Q: The target is a transcription regulator PadR N-terminal domain-containing protein from Steroidobacteraceae.

Target sequence: MKRQHLSQTELMVMLAILRLGREAYGVPIADEIDKRTGRELAIGVVYSTLGRLEEDALVRSETGEATAARGGRAKTYFELTAKGLKQVRETQRSLQSLWNGIPQLRSDSA

Starting binder sequence: MSRREKERALERQYQRLMRAAAEGGKSMSELLLEYPAPVEAIGPSEEDADDFFARAYEALKER

The two are predicted to dock like this:
Amino acid sequence: MKRQHLSQTELMVMLAILRLGREAYGVPIADEIDKRTGRELAIGVVYSTLGRLEEDALVRSETGEATAARGGRAKTYFELTAKGLKQVRETQRSLQSLWNGIPQLRSDSA
Amino acid sequence: MSRREKERALERQYQRLMRAAAEGGKSMSELLLEYPAPVEAIGPSEEDADDFFARAYEALKER
Repeated sequence: MKRQHLSQTELMVMLAILRLGREAYGVPIADEIDKRTGRELAIGVVYSTLGRLEEDALVRSETGEATAARGGRAKTYFELTAKGLKQVRETQRSLQSLWNGIPQLRSDSA
Repeated sequence: MSRREKERALERQYQRLMRAAAEGGKSMSELLLEYPAPVEAIGPSEEDADDFFARAYEALKER
């Protein structure tokens, strides 16, 4: 009954949050995913994904104070919970175990 | 579109979202997808879209 797997989009959003640290709100999350993977996620899709992740207690949110760096607007920031980080680590271990040793997927030195 | 017209369009969409939320039966994730920020109010600004969705997100989180 309980969820055991992250969707690809959920994993990407969670990894983007980890890469961004304390500045993780919708726009930079989408930008990080685009920069790293070439996938352009609409802001609504990012927030929908975050909603599902927060409902499952994998992330938590907090509204920060407005600052000049953000155009004077208060933003809602996201971070992984301990449960979320554990899920990412387990997913990483599982995928790496499956990925290792596949000749067709070996990265040529280039 | 004037500033006041843009603000009204955003508020109308927000109120539609909140009414749909009050009816029940839809998750936060579903609501945030079904009620997009109005293009005519935000233009190309991703930060304006973010403001709309962040406001909705916080309200839905609190229900």

A: All the structures and binding effects discussed here are computed predictions, and none is a measurement.

Q: Binder E46, in helix 3, lies near the target's like-charged D31. What's the predicted binding outcome of E46P?

A: An improvement, and this mutant becomes the baseline. Proline only grazes target V27 and I43, so the benefit probably comes from removing the charge repulsion.

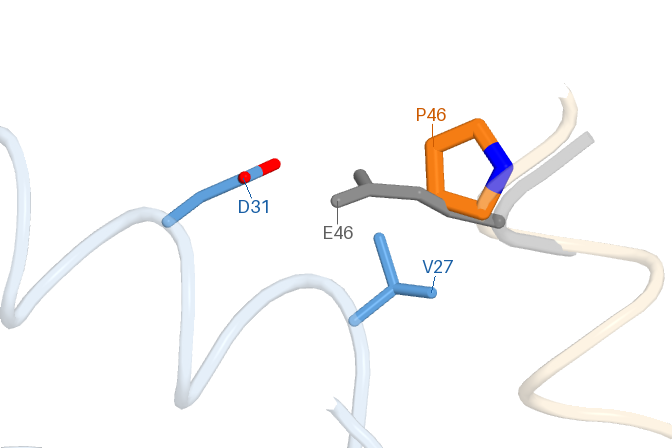
E46P near target V27 and D31, with the old side chain gray, the new one orange and target residues blue. Here and below, any dashes link polar atoms that lie close in one sampled model; only those that persist from model to model count as bonds in the text.

Q: Binder S29, in helix 2, hydrogen-bonds to target S48 and R52. Should S29F be considered a gain-of-binding variant?

A: No, it is predicted to lose binding heavily, and no reliable pose emerges. Phenylalanine lacks serine's hydroxyl and is probably too bulky to sit against the target's helix.

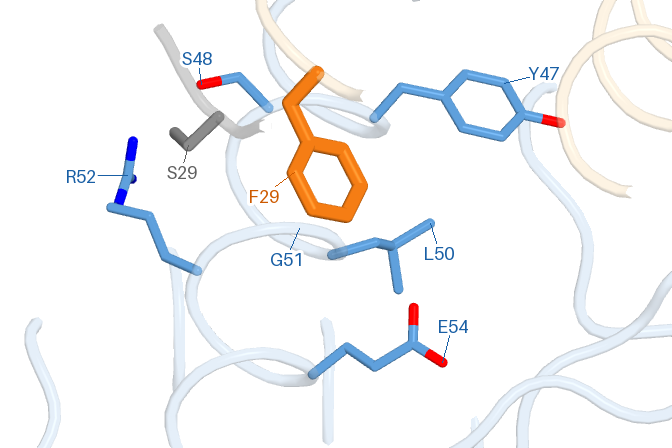
S29F with target S48, G51 and R52.

Q: In the binder, P38 in helix 2 has no lasting target contact, while A54 in helix 3 rests against target Y47. If we introduced P38S+A54S, should we expect improvement?

A: Yes, improvement is expected, and both replacements enter the baseline. S38 makes no lasting contact and S54 still rests on Y47. Elsewhere, binder P36 now meets target G44, and binder S29 trades some hydrogen bonding with target S48 and R52 for bonding with E55. Helix 2 may settle differently, but neither replacement can be credited alone.

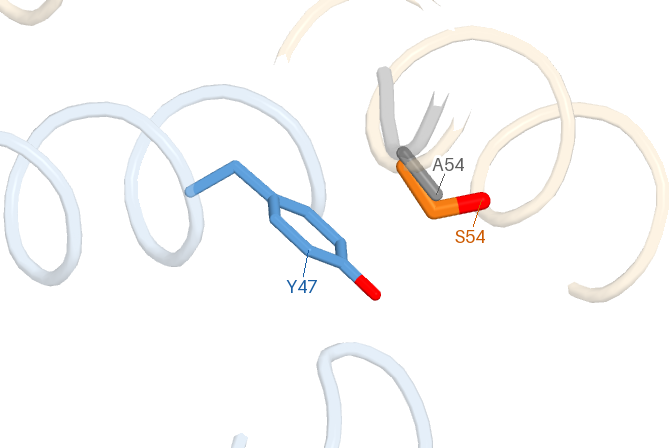
A54S beside target Y47.

Q: Binder M28 and S29 both touch target G51 and hydrogen-bond to E55, and S29's backbone also bonds to S48. What's the predicted outcome of M28R+S29P?

A: A large reduction, with no dependable pose. Proline cannot donate a backbone hydrogen bond, and arginine adds positive charge near target R52. Either could be responsible.

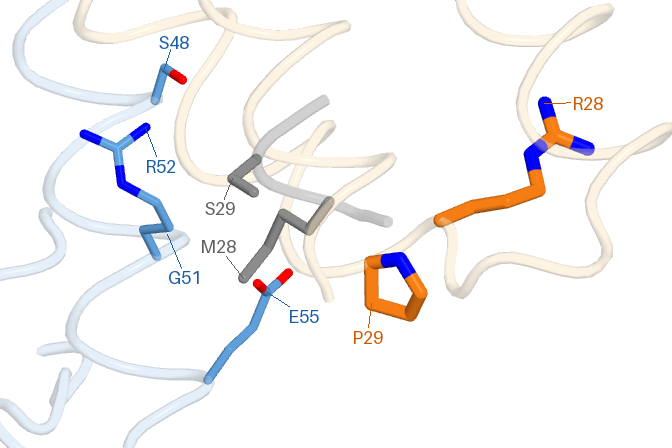
M28R+S29P laid onto the baseline pose, with target S48, G51, R52 and E55.

Q: Binder D50, in helix 3, nestles against target Y25, V27 and Y47, hydrogen-bonding to Y47 and the backbone of G26 and V27. Is D50Q a gain-of-binding variant?

A: No, it loses binding in the prediction. Glutamine keeps those contacts, but binder D51 loses its salt bridge to target R73, and binder S54 leaves target Y47. The longer, neutral side chain may nudge helix 3 out of place.

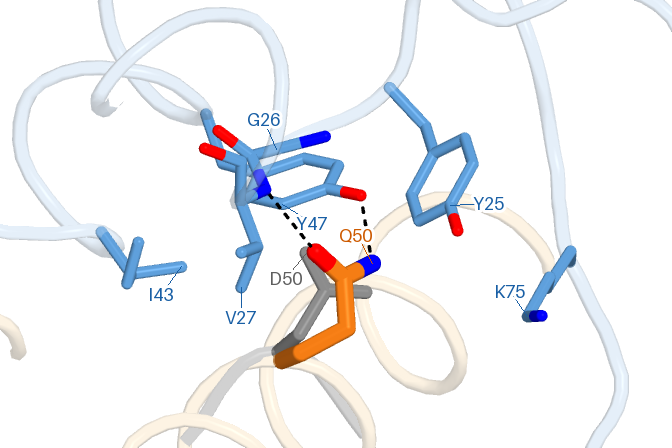
D50Q among target Y25, G26, V27 and Y47.

Q: Take that salt bridge between binder D51 and target R73. With D51G, should we expect the binder to improve?

A: No, expect a steep decline. The binder adopts another pose, where the glycine has no stable contact. Losing the charge pair may matter, as may glycine's tendency to loosen helices.

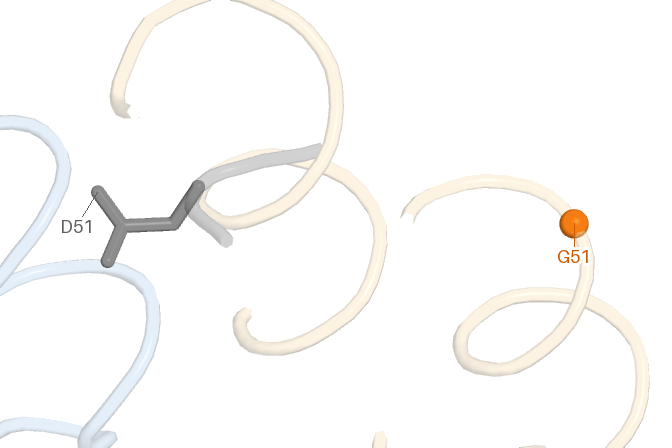
D51G with the old and new binders superimposed and no target residue in drawing range.

Q: Binder Y57, in helix 3, lies against target Y47, L50, G51 and F78, and hydrogen-bonds to E54 and the L50 backbone. What's the computed outcome of Y57E?

A: A large reduction. The binder docks differently, and the glutamate finds no steady partner. It likely suits this site poorly, replacing an aromatic ring with a negative charge beside hydrophobic residues and target E54.

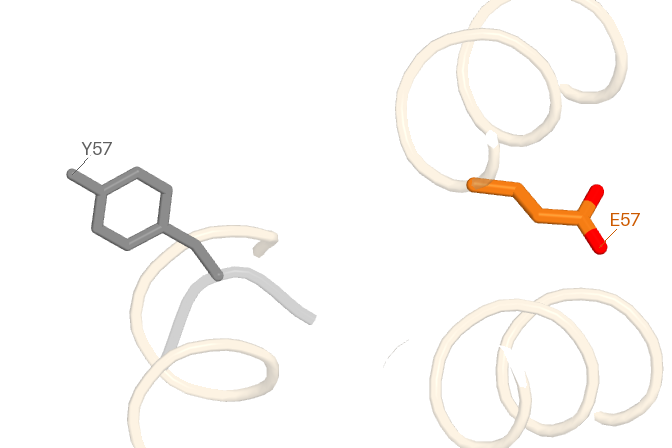
Y57E with the binders overlaid and no target residue near enough to show.

Q: Would Y57P, replacing the same ring and hydroxyl, count as a gain-of-binding variant?

A: No, predicted binding falls sharply. The pose changes, leaving proline without a lasting contact. It cannot reproduce tyrosine's reach or hydrogen bonding, and may also distort helix 3.

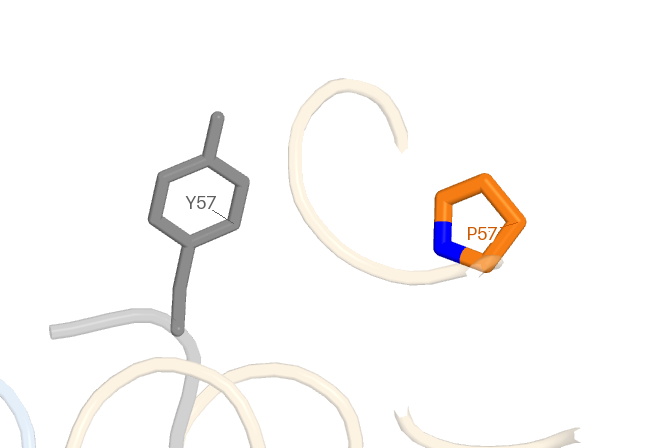
Y57P with the binders superimposed and no target residue in range.

Q: Binder D50 bonds to target Y47 and the G26 and V27 backbone. If we introduced D50Y, should we expect improvement?

A: No, expect a severe decline, with no trustworthy pose. Together with the milder loss for glutamine, this suggests a snug site that prefers a short, negatively charged hydrogen-bond acceptor.

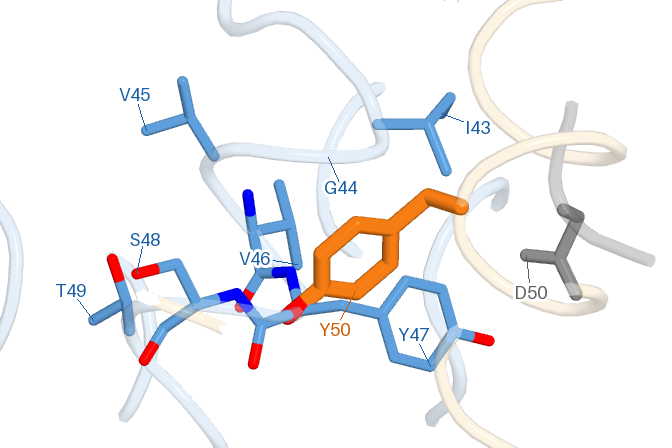
D50Y laid onto the baseline pose, with target I43, G44, Y47 and S48.

Q: Binder S29 hydrogen-bonds to target S48 and E55, while binder L32, also in helix 2, leans on target Y47 and S48. What's the predicted outcome of S29D+L32F?

A: A large reduction. F32 keeps leucine's partners, but D29, though touching target R52, sits near the like-charged E55. Binder M28 loses target G51 and E55, and binder L33 loses S48. Repulsion, added bulk or both may pry helix 2 away.

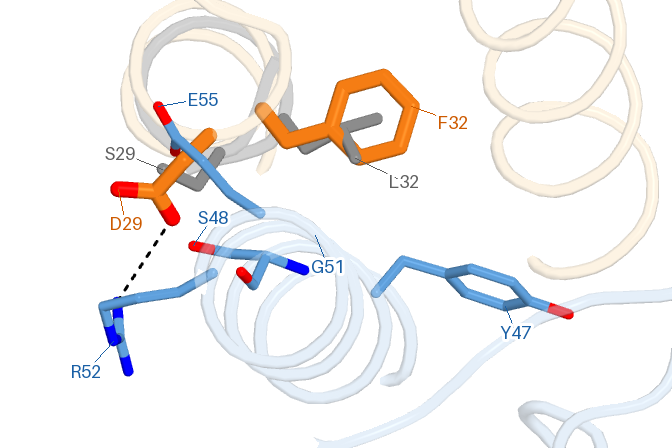
S29D+L32F with target Y47, S48, R52 and E55.

Q: Binder L32 contacts target Y47 and S48, and binder E40, in the same helix, just brushes target A42. Should L32F+E40S be considered a gain-of-binding variant?

A: No, it is predicted to lose much binding. F32 still meets Y47 and S48, while S40 has no steady contact. Binder M28 leaves target G51, binder S29 loses its side-chain bond to target E55, and binder A49 leaves target I43. Both L32F mutants fare badly, which casts suspicion on the larger ring, though it never appears alone.

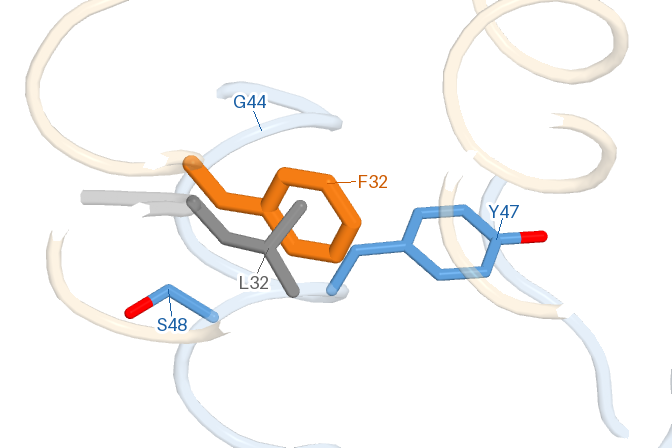
L32F with target G44, Y47 and S48.

Q: Binder S29 bonds to target S48 and E55, and binder P46 grazes target V27 and I43. Should we expect S29V+P46V to improve the binder?

A: No, expect a large decline. V46 packs against V27 and I43, V29 touches target G51, R52 and E55, and binder E58 gains a salt bridge to target R73. However, position 29's hydrogen bonds vanish, binder M28 loses target G51 and E55, and binder D50 loses its bond to target G26. The new packing seemingly cannot offset this, though the replacements' effects are inseparable.

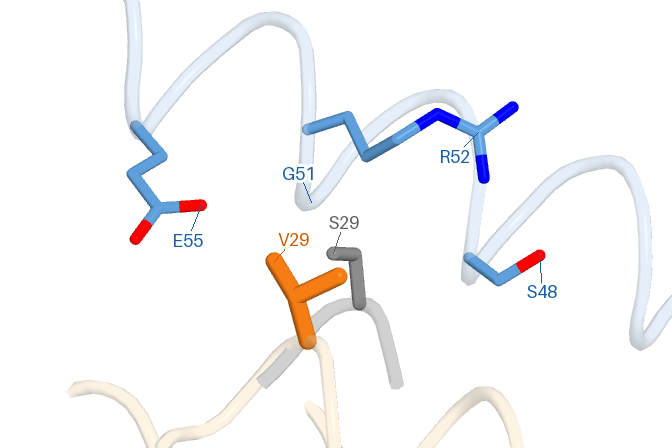
S29V with target S48, G51, R52 and E55.

Q: What's the modelled outcome of L32H, at the binder leucine resting on target Y47 and S48?

A: A large reduction. The pose shifts and histidine holds no steady contact, while binder L33 and P36 lose target S48 and G44, respectively. A rigid, polar ring probably fits this surface less well than leucine.

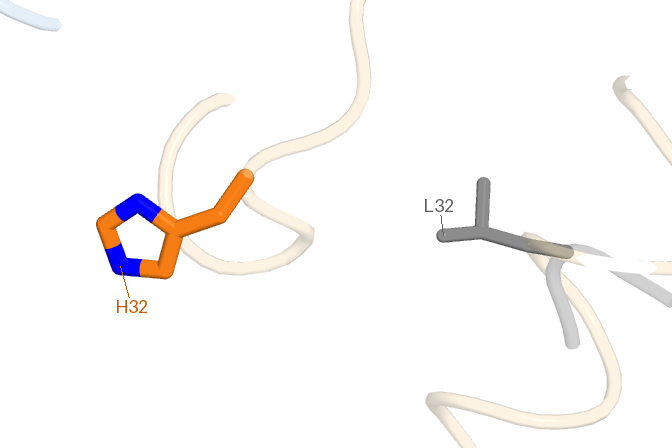
L32H with the binders overlaid and no target residue close enough to draw.

Q: Binder Y57 both packs near target F78 and hydrogen-bonds to target E54. Is Y57Q a gain-of-binding variant?

A: No, the predicted loss is large. The binder sits elsewhere, with no persistent contact from glutamine. Since this replacement is neutral, glutamate's charge is unlikely to be the whole problem in Y57E. The missing ring probably matters.

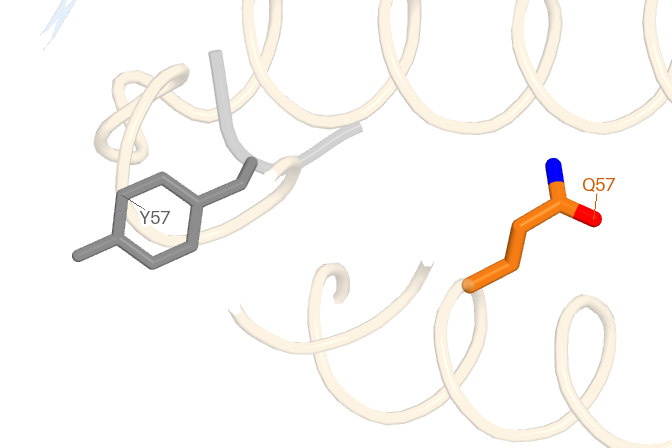
Y57Q with the binders superimposed and no nearby target residue to show.

Q: Binder A49, in helix 3, touches target I43. If we introduced A49G, should we expect improvement?

A: No, expect a sharp decline, with a different pose and no stable contact at the glycine. Alanine's methyl group likely provides both hydrophobic contact and helix stability.

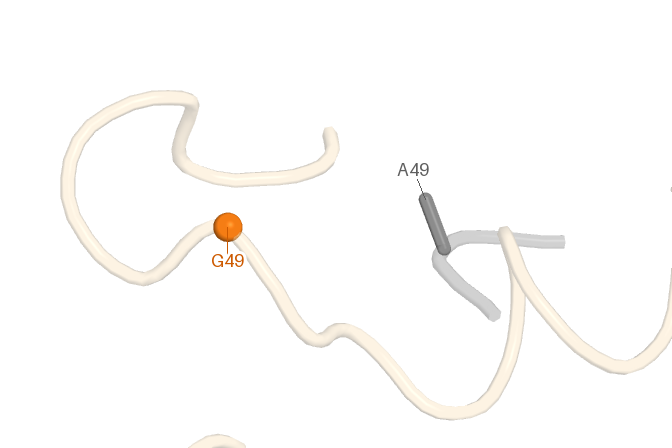
A49G with the binders overlaid and no target residue in range.

Q: Binder Y57's ring lies against target Y47, L50, G51 and F78. What's the predicted outcome of Y57L?

A: A large reduction. Again the pose changes, and leucine makes no lasting contact. Hydrophobicity alone appears insufficient: all these replacements at 57 lack tyrosine's combination of a flat ring and a far-reaching hydroxyl.

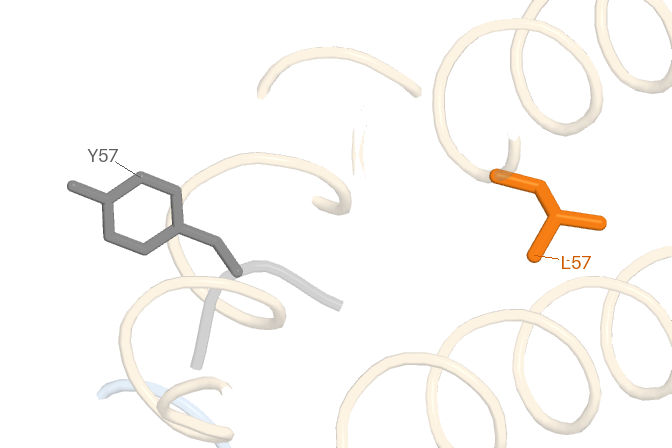
Y57L with the binders superimposed and no target residue near enough to draw.

Q: Binder P36, in helix 2, rests on target G44. Should P36N be considered a gain-of-binding variant?

A: Yes, it is predicted to gain binding and becomes the baseline. Asparagine keeps the contact and adds a hydrogen bond to G44's backbone, which glycine's lack of a side chain probably leaves accessible. Binder S29 also gives up bonding to target E55 and regains its earlier bonds to S48.

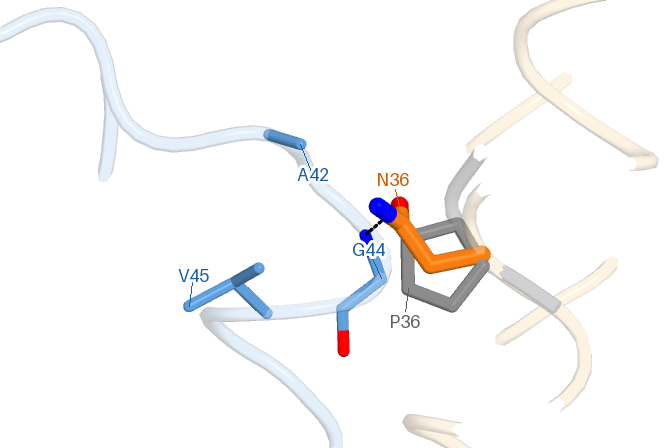
P36N with target A42, G44 and V45.

Q: Which design is best overall?

A: The one carrying P36N+P38S+E46P+A54S. It is predicted to bind far better than the starting binder, with a confidently modelled interface.

Final sequence: MSRREKERALERQYQRLMRAAAEGGKSMSELLLEYNASVEAIGPSPEDADDFFSRAYEALKER

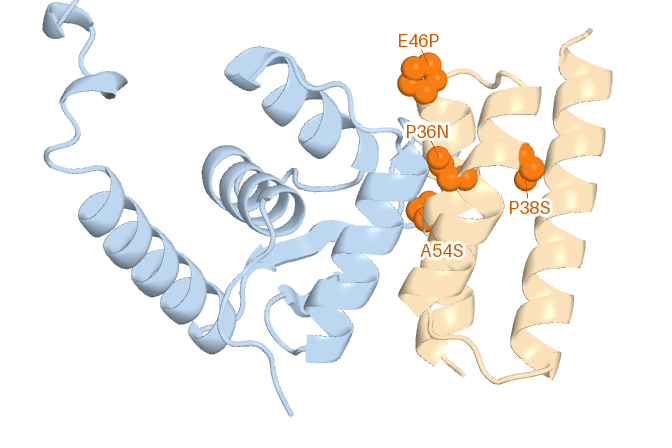
The final complex, with the target pale blue, the binder pale orange and side chains that differ from the start as orange spheres.

Q: What does this target want from a binder?

A: The predictions favor binder helices 2 and 3 gathered around target Y47. In helix 3, they favor tyrosine at 57, for packing against target Y47, L50, G51 and F78 and hydrogen bonding to L50 and E54. They prefer a short acid at 50, which bonds to target G26, V27 and Y47 and, in the final design, pairs with K75. Alanine suits 49, beside target I43. Binder F53, E58 and K61 also contact the target, but no mutant probes them.

In helix 2, they favor a small hydrogen-bonding serine at 29 by target S48, leucine at 32 against target Y47 and S48, and asparagine at 36 for the backbone of target G44.

They disfavor an acid at 46 near target D31, glycine at 49 or 51, longer or bulkier side chains at 29 or 50, rings at 32, and giving up the tyrosine at 57.